# Design review of a nanobody against human PHLDB1

Target sequence, from pleckstrin homology-like domain family B member 1 (PHLDB1): SKVCRGYLVKMGGKIKSWKKRWFVFDRLKRTLSYYVDKHETKLKGVIYFQAIEEVYYDHLRSAAKKRFFRFTMVTESPNPALTFCVKTHDRLYYMVAPSAEAMRIWMDVIVTGAE

Starting nanobody (VHH) sequence: EVQLVESGGGLVQPGGSLRLSCAASGFDFDVVWMSWVRQAPGKGLEWIGKIYTAGSTNYNPSLKSLVTISRDNSKNTLYLQMNSLRAEDTATYYCARIVQMKKNPKTGETTFYMDVWGQGTTVTVSS

Predicted structure:
Amino acid sequence: SKVCRGYLVKMGGKIKSWKKRWFVFDRLKRTLSYYVDKHETKLKGVIYFQAIEEVYYDHLRSAAKKRFFRFTMVTESPNPALTFCVKTHDRLYYMVAPSAEAMRIWMDVIVTGAE
Amino acid sequence: EVQLVESGGGLVQPGGSLRLSCAASGFDFDVVWMSWVRQAPGKGLEWIGKIYTAGSTNYNPSLKSLVTISRDNSKNTLYLQMNSLRAEDTATYYCARIVQMKKNPKTGETTFYMDVWGQGTTVTVSS
């Protein structure tokens, strides 16, 4: 679809805690933006498609790459099976989908946007 | 235990068709991307294509006219339909789970990484 909107829980940038954010994927603008809430009045960040370098399933990649990533997380994901990661040049975003169905949609739209 | 098991291989004549199956267990199949890869005798791995969770696909351009990948998430099964088979399609065919996309920032080229593979099913195309 051209636009996908919904809440995801993400690890904060400055304060390392899990925060609920309203995400807006826009294929025409080629951005993945996130706001404080669904009213879209206070923008918290923008991820440009061209800046996306990696998209992966966190718990599956961690199982494949054992022992090297234990030292980077301060707070364990509230749902590791529904956690996915988007890496840009500057930052690693950890996001948790509210359901398996949401995770399917978000993973598909983000990866096809970034390709 | 995470497992992928391919089936449906065998001997087929040139010009024939074959559908391969890949049964997945031990993980939530319907939320992950999947791929087919093949290896001809004495050769390296050749990527066939991938399928996203909702069923859209990308194929190796050299094989695109010969193959169709589909999935049945209710049966935890991935499929590869092959048509108009030729002797050079003789290979062991593997299904694999994709866990990561990585994009080269200089070229924009994308690479998909696979962590779990099946043992493969052998297709022999012989006249």

The site on the target combined a strand, E53 to Y57, with a helical face running from A100 to A114 and the adjacent E115. The binder's CDR3 paired with the strand, CDR2 lay against the helix, and CDR1 reached both. Residues are numbered sequentially along each chain, without an antibody numbering scheme.

Nothing here was measured: all structures and binding effects are computational predictions.

## CDR3 at the beginning of the target strand

Introducing K103L into the starting design gave a predicted decline in binding. Binder K103 had hydrogen-bonded to the backbone of target F49 and A114, while lying against target E53 and pairing with its backbone. The leucine mutant could not be placed reliably on the target, so its contacts were unknown. Leucine has no side-chain donor for backbone carbonyls, which may explain the loss.

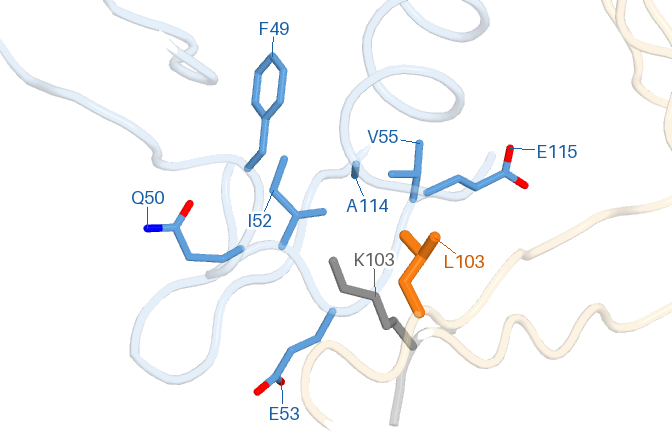
Binder K103L near target F49, E53 and A114, with the old side chain in gray, the new one in orange and target residues in blue. Dashes in these pictures mark polar contacts in a single prediction; the text follows the consensus of the predictions, so the two can differ.

With K103I, the complex was predicted to form less readily than with the starting design. This mutant also lacked a dependable binding geometry. Two differently branched hydrophobic residues had fallen short, suggesting that the position needed lysine's reach and charged tip. The starting design remained the current lead.

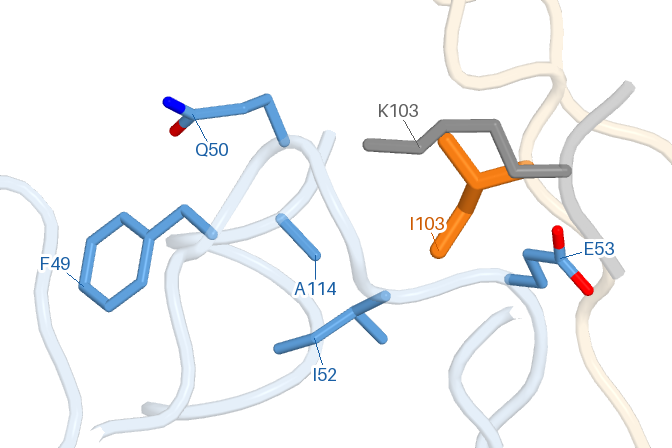
Binder K103I beside target F49, I52, E53 and A114.

## CDR1 beside target Y57

V32Y produced tighter modelled binding. Valine had rested against target Y57; tyrosine kept that contact and extended to target H59, touching it and forming a hydrogen bond. Elsewhere, binder D30 gained a salt bridge to target R104 and binder K103 a hydrogen bond to the target I52 backbone, while binder R97 lost contact with target L60. The larger side chain probably covered this end of the strand better, although the H59 bond did not persist in later models. This mutant became the current lead.

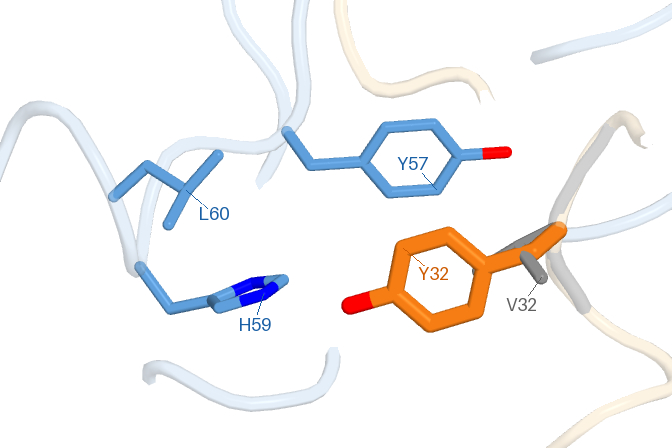
Binder V32Y with target Y57, H59 and L60.

## CDR2 opposite target E115

Mutant K50Q showed a loss in predicted affinity against the current lead. Lysine had formed a salt bridge with target E115, which the neutral glutamine only grazed. A new hydrogen bond from binder N58 to that glutamate apparently did not make up for the missing charge, and the substitution was dropped.

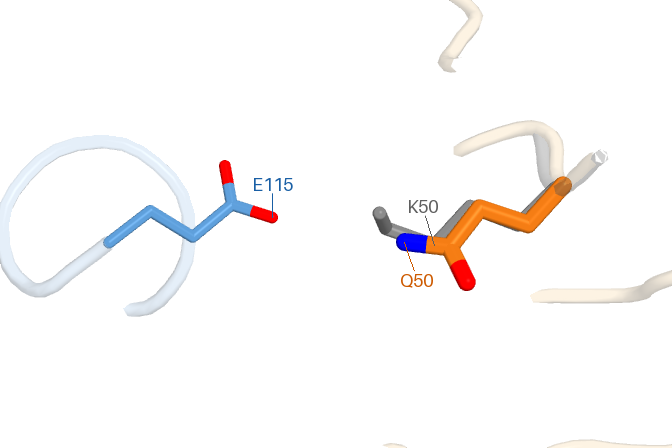
Binder K50Q opposite target E115.

Computed binding moved sharply upward after K50R. Arginine preserved the salt bridge to target E115, and its flat guanidinium group may have met the carboxylate at a better distance or angle than lysine's amine. The contacts alone did not explain so large a gain. R50 joined Y32 in the current lead.

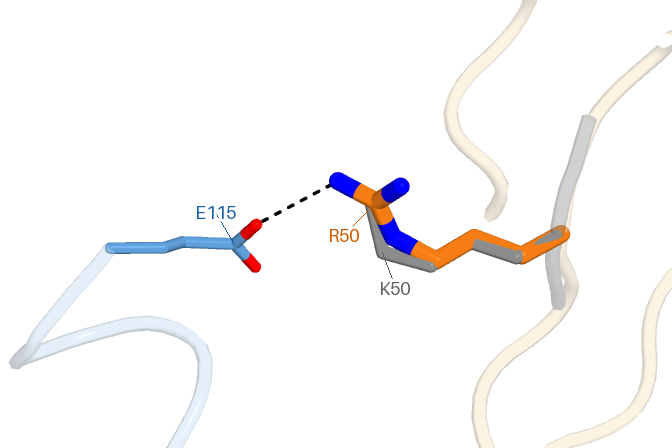
Binder K50R opposite target E115.

## CDR1 against the helix

Introducing V31M brought no clear shift in predicted binding. Like valine, methionine made a backbone hydrogen bond to target Y57 and lay against target A100 and R104, and it also reached target M103. Binder W33, however, lost its backbone hydrogen bond to target Y57. Gains and losses may have cancelled, and the current lead kept valine.

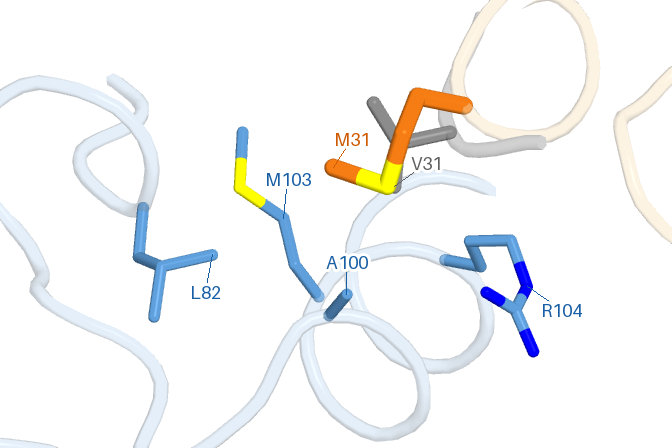
Binder V31M among target L82, A100, M103 and R104.

## CDR3 along the middle of the strand

With Q100M, the complex was expected to form about as readily as before. Glutamine had hydrogen-bonded to target E54 and leaned on target Y56; methionine retained only the contact with the ring. The neutral hydrogen bond therefore seemed to contribute little, or was offset by new contact between binder V99 and target L60. The current lead was unchanged.

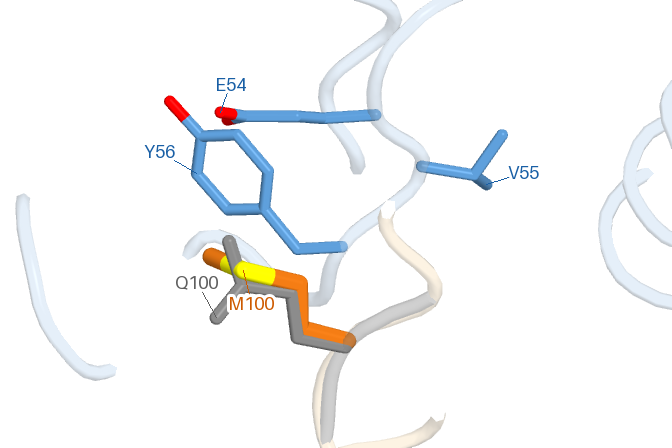
Binder Q100M alongside target E54, V55 and Y56.

Q100R produced tighter predicted binding. Arginine still lay against target Y56 but replaced the hydrogen bond to target E54 with a salt bridge, and nothing shifted elsewhere. Since glutamine and methionine had performed alike, positive charge was the likely advantage. R100 was carried forward.

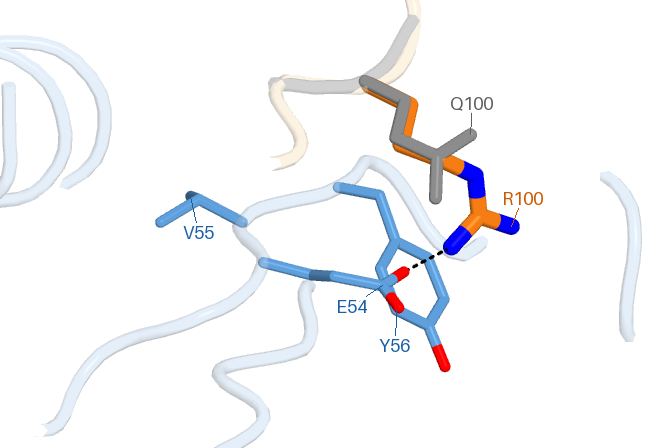
Binder Q100R alongside target E54, V55 and Y56.

## The flanks of the site in CDR1 and CDR3

Mutant F112Y showed essentially no change in computed affinity. Both rings sat against target V111 and E115, and the tyrosine hydroxyl added a hydrogen bond to the glutamate. Such a bond may only repay the cost of taking both groups away from water. The current lead kept phenylalanine.

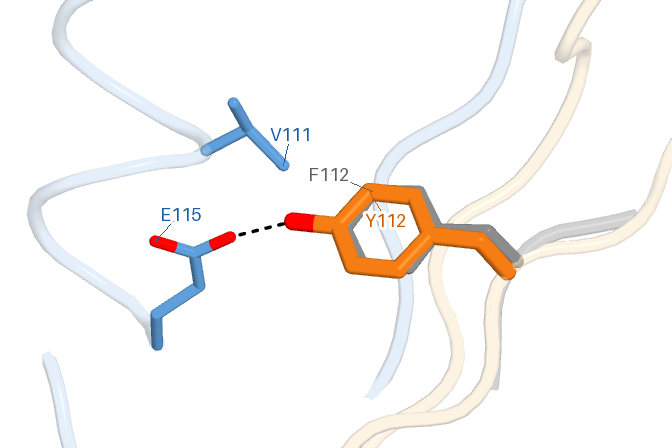
Binder F112Y next to target V111 and E115.

Modelled binding moved neither clearly up nor down after Y32M/V99F. Binder M32 maintained tyrosine's contact with target Y57. Binder F99 preserved valine's backbone pairing with that residue and added contact with target L60. The substitutions were not tried separately, so both could have been neutral or one could have masked the other. Neither was retained.

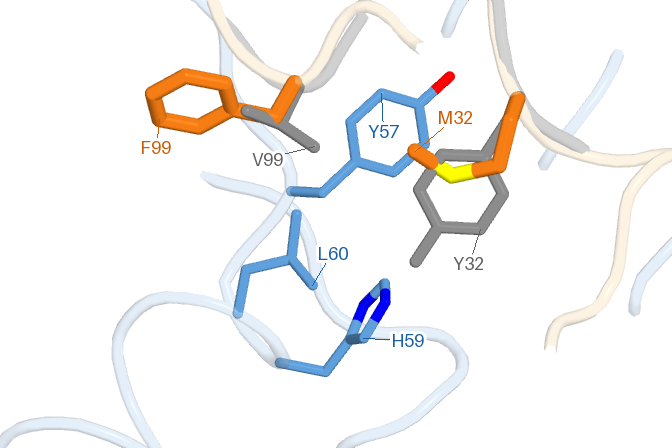
Binder Y32M/V99F around target Y57, H59 and L60.

Introducing F112R/D115T gave a steep decline in predicted binding. Binder F112 had covered target V111 and E115, whereas binder D115 had made no consistent contact with the target. The mutant yielded no trustworthy arrangement of the complex. Removing an aromatic ring from a nonpolar contact was a plausible cause, but losing the aspartate could also have disturbed the shape of CDR3. The pair was set aside.

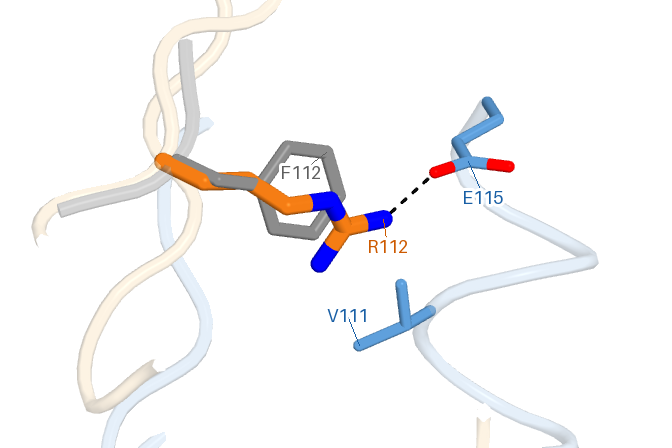
Binder F112R, from the F112R/D115T mutant, next to target V111 and E115.

V31L/F112W produced tighter binding in the model. Binder L31 kept the backbone hydrogen bond to target Y57 and the contacts with target A100 and M103 that valine made in the current lead, but no longer touched target R104. Binder W112 met target V111 and E115 as phenylalanine had. Larger hydrophobic side chains may have fitted these surfaces more closely, though neither substitution could be credited alone. Both entered the current lead.

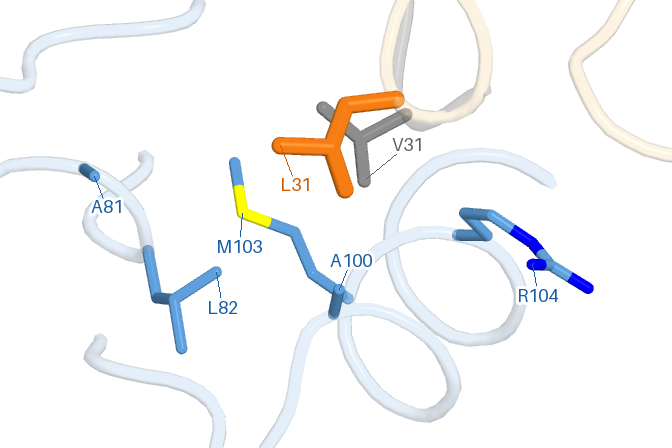
Binder V31L, from the V31L/F112W mutant, near target L82, A100, M103 and R104.

## CDR2 against the middle of the helix

With T53Y, the complex was predicted to form less readily. Threonine had fitted against target R104 and D108, hydrogen-bonding to the backbone of the former and the side chain of the latter. Tyrosine reached target M107 but lost those bonds, keeping only its backbone hydrogen bond to target D108. Binder L31 also lost its hydrogen bond to target Y57 and its contacts with target A100 and M103, suggesting that the bulky ring displaced CDR1. Threonine stayed.

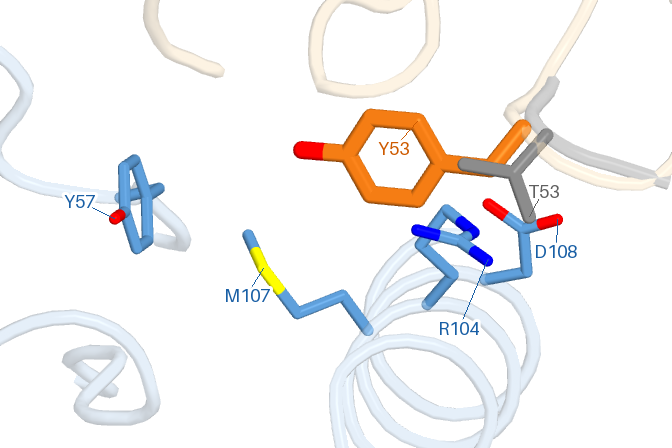
Binder T53Y with target Y57, R104, M107 and D108.

## The CDR3 tip

Mutant P105R showed no appreciable change in predicted affinity. Proline had scarcely reached target E53, whereas arginine lay against it and formed a salt bridge. Meanwhile binder K103 lost its packing against target E53 and its hydrogen bond to the target I52 backbone. The new ion pair may simply have traded against those interactions, and it was not carried forward.

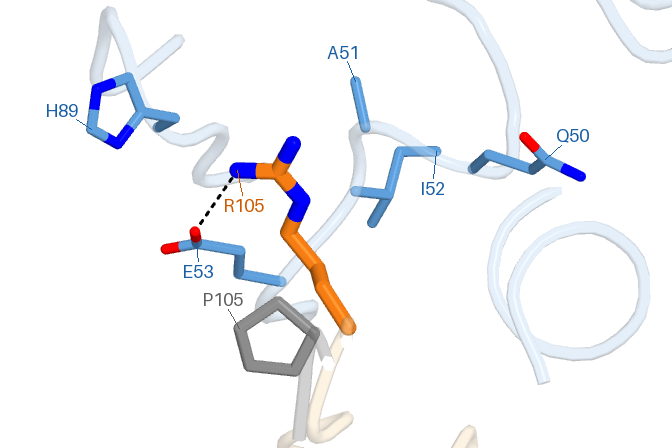
Binder P105R near target Q50, I52, E53 and H89.

## The interface as a whole

The best design carried V31L/Y32/K50R/Q100R/F112W, with Y32 coming from V32Y, and was predicted to bind far better than the start, with a confidently modelled interface.

Its sequence: EVQLVESGGGLVQPGGSLRLSCAASGFDFDLYWMSWVRQAPGKGLEWIGRIYTAGSTNYNPSLKSLVTISRDNSKNTLYLQMNSLRAEDTATYYCARIVRMKKNPKTGETTWYMDVWGQGTTVTVSS

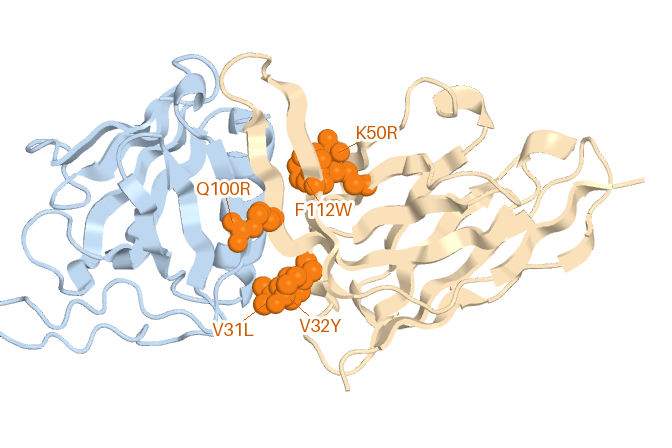
The whole final complex, with the target in pale blue, the binder in pale orange and side chains that differ from the start as orange spheres.

The predictions favored a binder whose backbone at V99, M101 and K103 paired with the target strand, while binder W33 spanned strand and helix and binder Y52 covered target V111 and T112. Arginine was preferred at binder positions 50 and 100, facing target E115 and E54 respectively. On the flanks, the models favored tyrosine over valine at binder position 32, and leucine at 31 together with tryptophan at 112. Small, hydrogen-bonding threonine suited binder position 53, and lysine suited 103, where it reached the target backbone.

The predictions argued against branched hydrophobic residues at binder position 103, loss of charge at 50, a bulky ring at 53, and the F112R/D115T pair. An added hydrogen bond or salt bridge did not by itself ensure better predicted binding, so each needed weighing against the neighboring contacts it disturbed.